Target, large ribosomal subunit protein eL31: MAPAKKGGEKKKGRSAINEVVTREYTINIHKRIHGVGFKKRAPRALKEIRKFAMKEMGTPDVRIDTRFNKAVWAKGIRNVPYRIRVQLSRKRNDEDSPNKLYTLVTYVPVTTFKNLQTVNVDEN

Starting design, a 67-residue minibinder: GELEELDRMIDELIVIVRRLLRQFDEAEARAAENGSGEEEVEILAKKIAEIMYKLEEAVDEEDEAAQ

Structure prediction before any mutation:
């Protein structure tokens, strides 16, 4: 496994390039907000997305793009999407920040979730 | 009590968030069509981020207080 590092060279993650990564995920919001009162569902969904991003990207500094907020709130506070496609981008922070890296959460509009898997996204 | 005050604050923050998101959508559309209002888009984005954090905190506080 470790020598499969040729395909998994990111495990040795020692360069600034390996610190910057972008991946797409499909997040099941419905299971994460089960039992939450109607007016709290949208805010809780955003908190759960923030928690997911912190876990997946290893950064405490998570910023949510406003368009992602729009998508979560689009149908009102009670109709939070069951699933949502997101892009998590770990980026370098400003030198003034207590953390070297932050994660930006952005919305990926999709027409179907069928066969969508977690993928790495090349910047270009 | 404390729970009722938090509940009222949450209601107020929700109204503000929904209004700001609508204003942001409108500002973004204007910027896309004629290039004006890009500063407004940035200002609204920052304000929305601030209010969203406050809302998340208020919800957490209410949940903790309700135990």
């Amino acid at each position: 496994m470790a020598p499969a590092k040729k395909g998994g060279e990111k495990k040795k993650g020692r360069s600034a390039i390996n610190e910057v990564v972008t991946r797409e995920y499909t997040i099941n919001i419905h299971k994460r907000i089960h039992g939450v009162g109607f007016k709290k569902r949208a805010p809780r969904a955003l908190k759960e997305i923030r928690k997911f991003a912190m876990k997946e990207m290893g950064t405490p500094d998570v910023r949510i793009d406003t368009r992602f907020n729009k998508a979560v709130w689009a149908k009102g506070i009670r109709n939070v999407p069951y699933r949502i496609r997101v892009q998590l981008s770990r980026k370098r922070n400003d030198e003034d920040s207590p953390n070297k890296l932050y994660t930006l959460v952005t919305y990926v509009p999709v027409t179907t979730f069928k066969n969508l898997q977690t993928v790495n996204v090349d910047e270009n | 009590g404390e729970l009722e005050e938090l509940d009222r604050m949450i209601d107020e923050l929700i109204v503000i968030v929904r209004r700001l998101l609508r204003q942001f959508d409108e500002a973004e559309a204007r910027a896309a069509e004629n290039g004006s209002g890009e500063e407004e888009v940035e200002i609204l984005a920052k304000k929305i981020a601030e209010i969203m954090y406050k809302l998340e905190e208020a919800v957490d506080e209410e949940d903790e207080a309700a135990q």

The site on eL31 combined a nonpolar patch (Pro43, Leu46, Trp73 and Ile77) with many basic residues (Lys39, Lys40, Arg44, Lys47, Arg50, Arg67 and Lys70), along with Thr66, Asn69 and Gly76. The binder met it with two helices. The first laid Ile14, Val17, Arg18 and Leu21 against the target's Trp73, the second added Met52 and Leu55, and acidic side chains on both paired with the target's positive charges. Every structure and outcome here was computed, and nothing was measured.

Judged against the starting design, V17W/M52W/L55F/E56D conferred greatly diminished predicted binding. The variant could not be placed reliably on the target, so there were no new contacts to read. Binder residues 17, 52 and 55 had all touched the target's Trp73, and enlarging them together probably overcrowded it. Shortening the binder's Glu56 may also have cost its salt bridge to target Arg50.

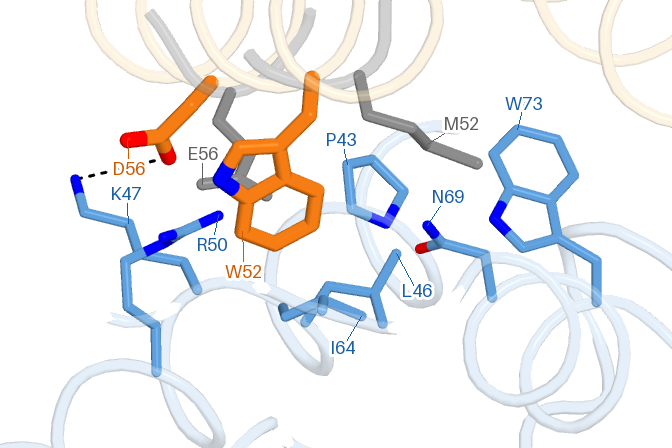
M52W and E56D, with old side chains in gray, new ones in orange and target residues, including Leu46, Arg50 and Trp73, in blue. Throughout, dashed lines are the polar contacts of just the one model drawn; the text goes by what most predictions agree on, which may be fewer bonds.

D11Q/I48Q was flagged for a possible loss of predicted affinity. The binder's Gln48 hydrogen-bonded to target Thr66, where isoleucine had only packed, and reached Asn69. Neutral Gln11, however, gave up the salt bridge to target Lys39, which also lost contact with the binder's Ile10 and Ile14. Loosening that lysine plausibly outweighed the new hydrogen bond.

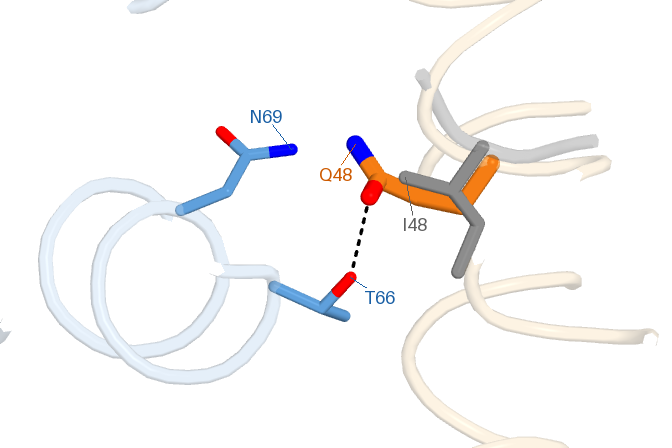
I48Q beside target Thr66 and Asn69.

For R18H/E56D, the computed outcome against the start was negative for binding. The binder's His18 kept arginine's contact with target Trp73 and added Gly76. Its Asp56, one methylene shorter than glutamate, no longer paired with target Arg50, and its Glu28 lost the bridge to target Lys70. The missing charge pairs were the likelier cause.

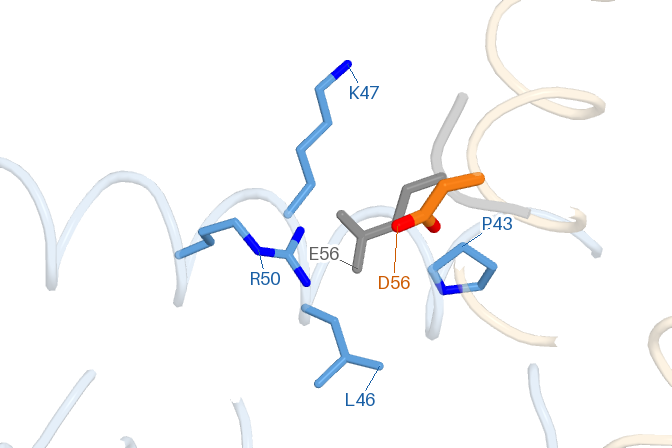
E56D with target Pro43, Leu46, Lys47 and Arg50.

According to the prediction, V17T/L21S made the binder much worse at holding the target. Both new side chains still touched target Trp73, but Ser21 lacked leucine's contact with target Lys70. Along the same helix, Ile14 and Arg18 came off the tryptophan and Phe24 came off target Arg67. Removing bulk from the middle of this face may have disturbed the whole helix's fit.

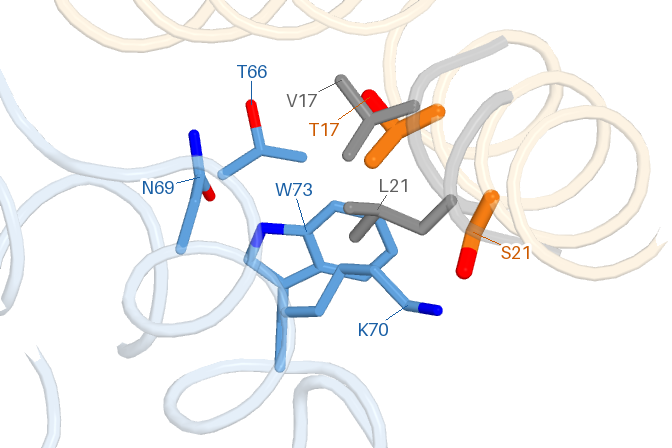
L21S and V17T facing target Asn69, Lys70 and Trp73.

Introduced into the starting binder, M52F/Y53H was a roughly neutral change for predicted binding and was not kept. On the second helix, Phe52 retained methionine's contacts with target Leu46 and Trp73 and traded Asn69 for Pro43. His53 made no lasting contact, whereas tyrosine had hydrogen-bonded to target Arg50 and the backbone of Val62. Either those bonds were worth little or the phenylalanine compensated.

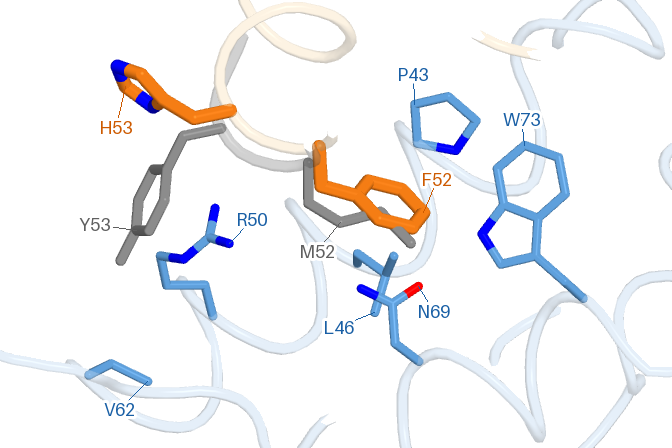
M52F and Y53H among target Leu46, Arg50, Val62 and Trp73.

Compared with the start, still the best design so far, D25G/E28T/Y53W/D63E gave diminished modelled binding. The binder's Gly25 and Thr28 abandoned the salt bridges to target Lys70 and Arg67. Its Trp53 leaned on target Arg50 without tyrosine's hydrogen bonds, and its Glu63 held target Arg44 but dropped Lys40. Lost charge pairing probably contributed, and glycine also tends to destabilize a helix.

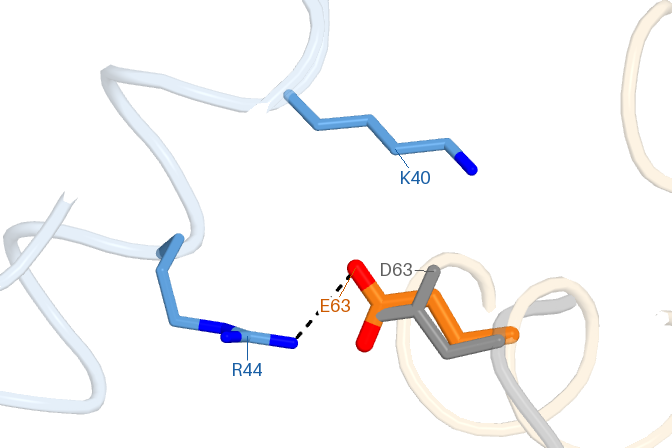
D63E beside target Lys40 and Arg44.

The prediction flagged I10V/E62R for a possible large affinity loss. No dependable bound arrangement emerged. The binder's Ile10 had rested on target Lys39, and its Glu62 had paired with target Lys40. Reversing a charge beside that lysine seemed more disruptive than trimming a methyl group, although the replacements were not tested apart.

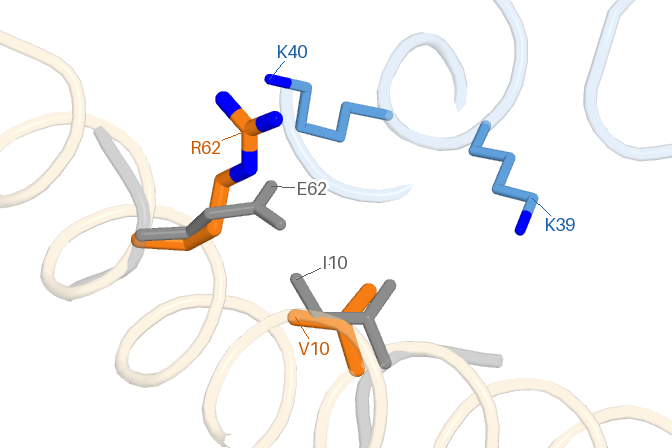
E62R and I10V near target Lys39 and Lys40.

Computed against the start, F24W/E28A/A45K/E56Y came out strongly negative for binding. The complex was again too uncertain to interpret. The variant removed the acids that had paired with target Arg67, Lys70 and Arg50, while adding a lysine and a larger ring near target Thr66. A less acidic face was probably a poor match for so basic a site.

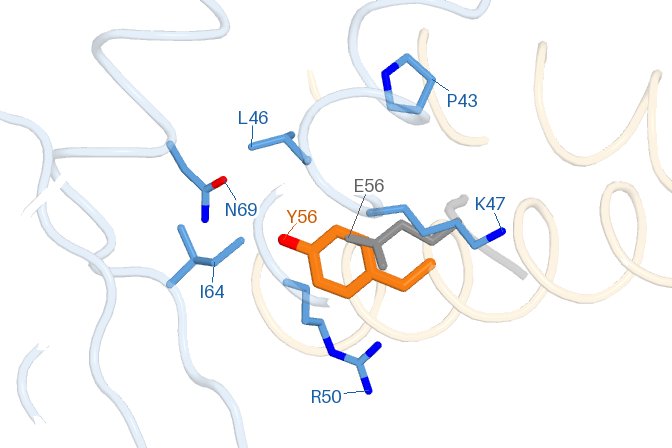
E56Y with target Leu46, Lys47, Arg50 and their neighbors.

I14V/F24Y/E56R/D63L was predicted to leave the binder far worse at holding the target. With no trustworthy placement, only the old contacts offered clues. Binder position 56 now carried a positive charge where glutamate had paired with target Arg50, and leucine at 63 could not reproduce aspartate's bridges to target Lys40 and Arg44. Electrostatic mismatch was again a reasonable suspect.

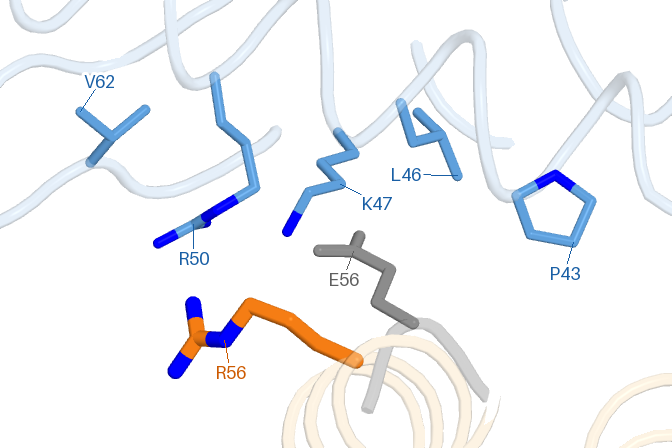
E56R near target Pro43, Lys47 and Arg50.

In the starting binder, R18Y/Y53R was an improvement for predicted binding, and it became the best design so far. The binder's Tyr18 kept arginine's contact with target Trp73, extended to Gly76 and hydrogen-bonded to the backbone of Ile77. Its Arg53 still lay against target Arg50, but lost tyrosine's hydrogen bonds and brought like charges together. The contacts suggested that the gain came from Tyr18, whose ring and hydroxyl suit a tryptophan next to a loop, but neither replacement was tried alone.

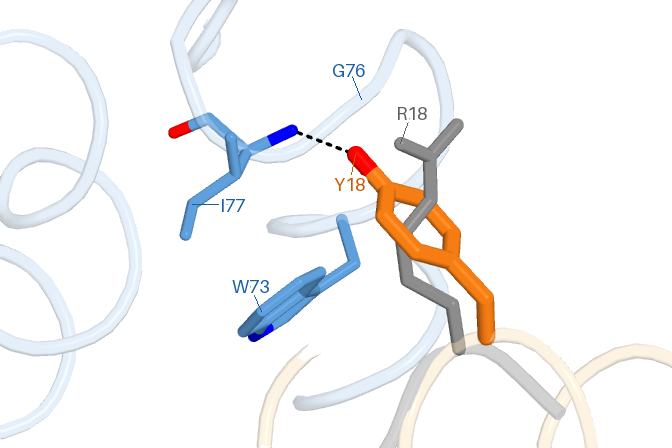
R18Y against target Trp73, Gly76 and Ile77.

Judged against that design, I10H/I14V/V17T/M52Q conferred improved predicted binding, and all four replacements were carried forward. The binder's His10 stayed against target Lys39 and added a hydrogen bond to its backbone. Gln52 preserved methionine's packing on target Leu46, Asn69 and Trp73 while hydrogen-bonding to the tryptophan. The smaller Val14 let go of target Lys39, and Thr17 stayed on Trp73. The new hydrogen bonds may have outweighed the losses, which included the bridge from binder Glu62 to target Lys40. Since V17T was tolerated here, L21S became the likelier culprit in the earlier V17T/L21S variant.

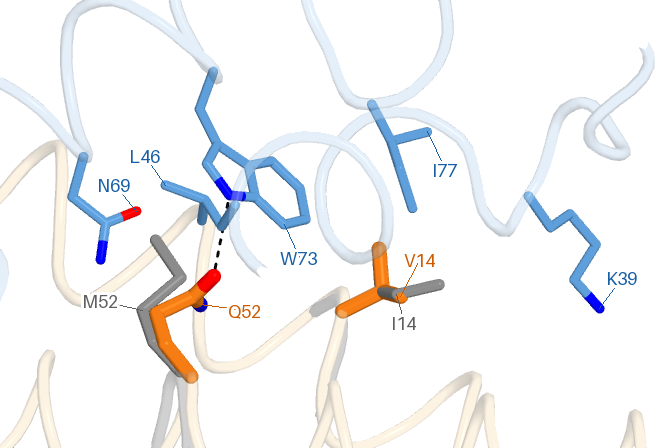
M52Q and I14V with target Lys39, Leu46, Asn69, Trp73 and Ile77.

L21F/A45E was flagged for a possible gain in predicted affinity and became the best design so far. The binder's Phe21 covered target Lys70 and Trp73, as leucine had, and also reached Asn69. Nearby, binder Phe24 regained a contact with Lys70 lost in the previous step. Glu45 only grazed target Thr66 and Arg67, so fuller packing was the more visible explanation, though extra negative charge may have helped.

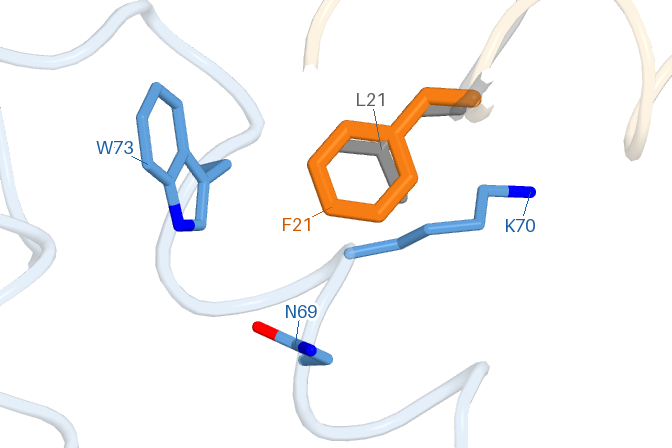
L21F against target Asn69, Lys70 and Trp73.

The computed outcome for F21M/D63E, relative to this new design, was negative for binding. The contacts did not explain it: binder Met21 touched the same target residues as phenylalanine, and Glu63 kept the bridges to target Lys40 and Arg44. Both new side chains are more flexible, which may have carried a cost.

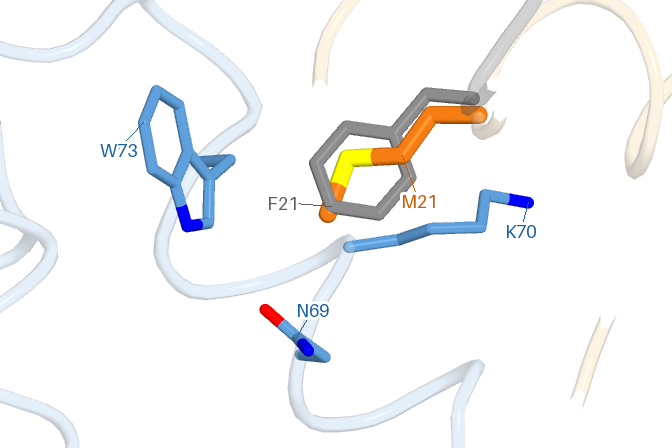
F21M beside target Asn69, Lys70 and Trp73.

According to the model, Y18F/F24L made the binder worse at holding the target. Lacking a hydroxyl, its Phe18 lost the hydrogen bond to target Ile77, and it also left Gly76, keeping only Trp73. Its Leu24 scarcely reached target Thr66 and Lys70, on which phenylalanine had rested. Either loss could have mattered.

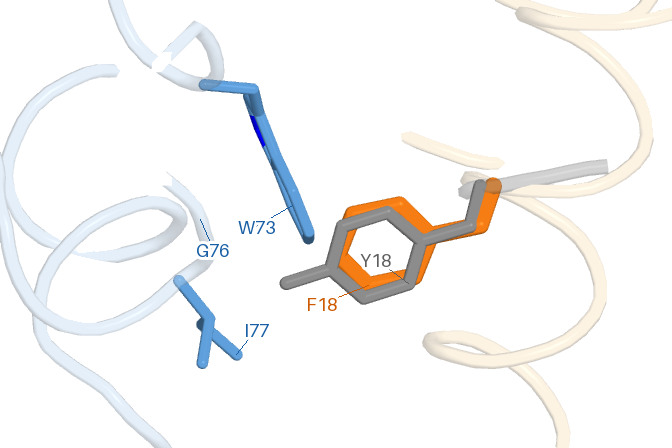
Y18F with target Trp73, Gly76 and Ile77.

Introduced into the best design so far, R53S/V59E was a setback for predicted binding. The binder's Ser53 removed the like-charge pairing with target Arg50, but also the packing. Its Glu59 formed a bridge to target Arg44 in place of valine's contacts with Lys40 and Pro43, and binder Leu55 left that proline too. Even with the binder's Glu62 bridging to Lys40 again, charge pairs apparently did not make up for lost packing.

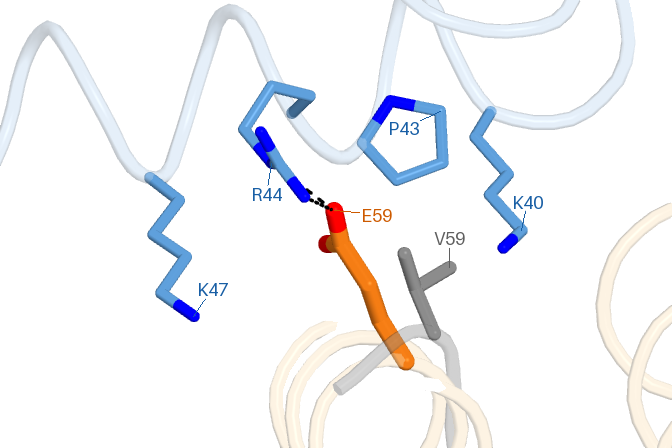
V59E among target Lys40, Pro43, Arg44 and Lys47.

Against the same design, Y18F/E28Q/Q52L/E62P conferred sharply diminished computed binding. The binder's Phe18 and Leu52 still packed on the target but could not hydrogen-bond to Ile77 and Trp73, and its Gln28 lost the bridge to target Arg67. Pro62 replaced a residue that had hardly touched the target, yet neighboring Asp63 lost its bridges to target Lys40 and Arg44, perhaps because proline distorted the helix.

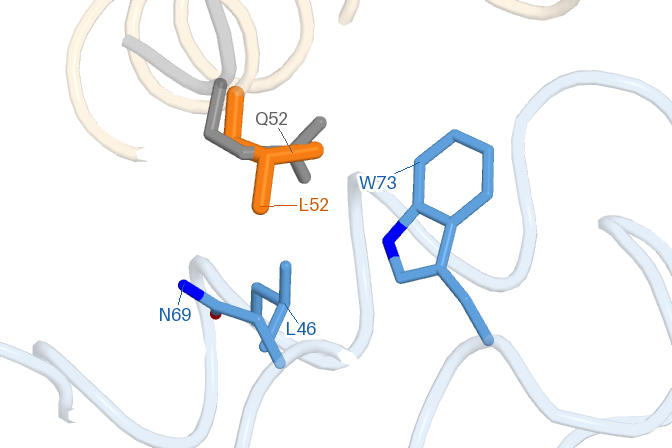
Q52L beside target Leu46, Asn69 and Trp73.

The model flagged D11M/E28I/V59I/D63Y for a possible affinity loss. Replacing the binder's acids removed their bridges to target Lys39, Arg67, Lys40 and Arg44. Met11 still lay against Lys39, and Ile59 kept target Pro43 while shifting from Lys40 to Arg44 and Lys47. That packing, even with a new bridge from binder Asp7 to Lys40, seemed insufficient compensation.

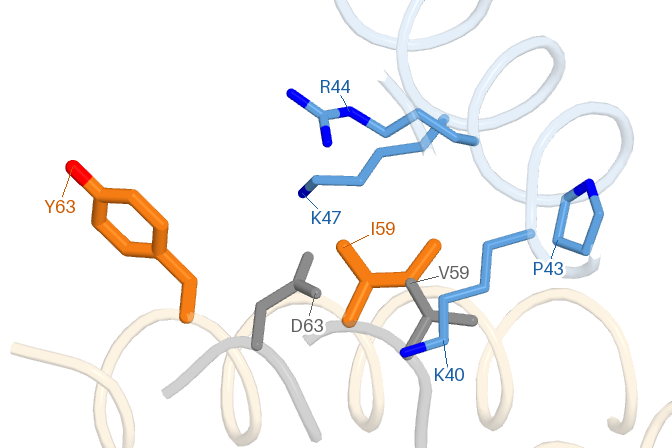
V59I and D63Y near target Lys40, Pro43, Arg44 and Lys47.

Computed against the best design so far, Y18F/E56N was negative for binding. The binder's Phe18 retained target Trp73 and Gly76 but lacked the hydrogen bond to Ile77. Its shorter, neutral Asn56 lost both the contact with target Lys47 and the bridge to Arg50. Both missing polar interactions may have contributed.

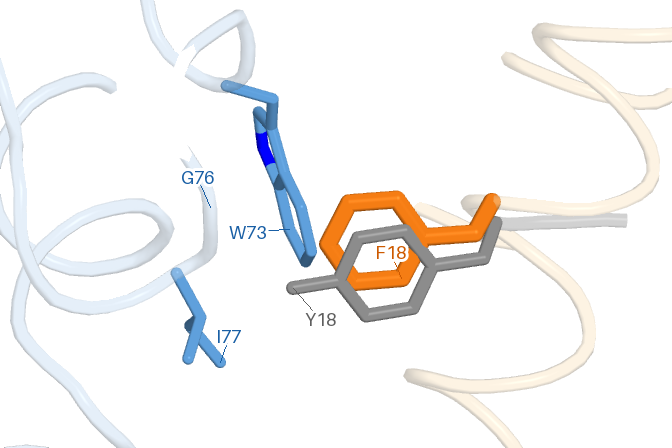
Y18F facing target Trp73, Gly76 and Ile77.

The best design overall carried I10H/I14V/V17T/R18Y/L21F/A45E/M52Q/Y53R. It was predicted to bind far better than the start, with a confidently modelled interface.

Final sequence: GELEELDRMHDELVVITYRLFRQFDEAEARAAENGSGEEEVEILEKKIAEIQRKLEEAVDEEDEAAQ

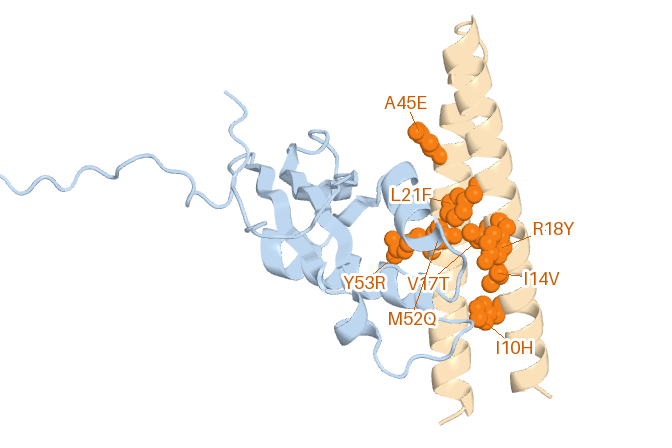
The final complex, with the target in pale blue, the binder in pale orange and side chains that differ from the start as orange spheres.

For this target, the predictions favored an aromatic face on the binder's first helix: Tyr18 against target Trp73 and Gly76, Phe21 across Asn69, Lys70 and Trp73, and Phe24 on Thr66 and Lys70. Modest side chains sufficed at binder positions 14 and 17, while Leu55 and Val59 gave nonpolar cover to target Pro43. They also favored binder residues that both pack and hydrogen-bond, namely His10 to the target's Lys39 backbone, Tyr18 to its Ile77 backbone and Gln52 to its Trp73.

Around that core, the favored binder kept its acids: Asp7 and Asp11 for target Lys39, Asp25 for Lys70, Glu28 for Arg67, Glu56 for Arg50, Asp60 for Lys47, and Asp63 for Lys40 and Arg44. Every variant that replaced binder Asp11, Phe24, Glu28, Glu56 or Asp63 fared worse, as did every one with Y18F, though always alongside other replacements. With that caveat, the predictions argued against shortening Glu56, neutralizing or reversing the acids, shrinking position 21, crowding target Trp73 with several larger rings at once, and putting glycine or proline into the helices.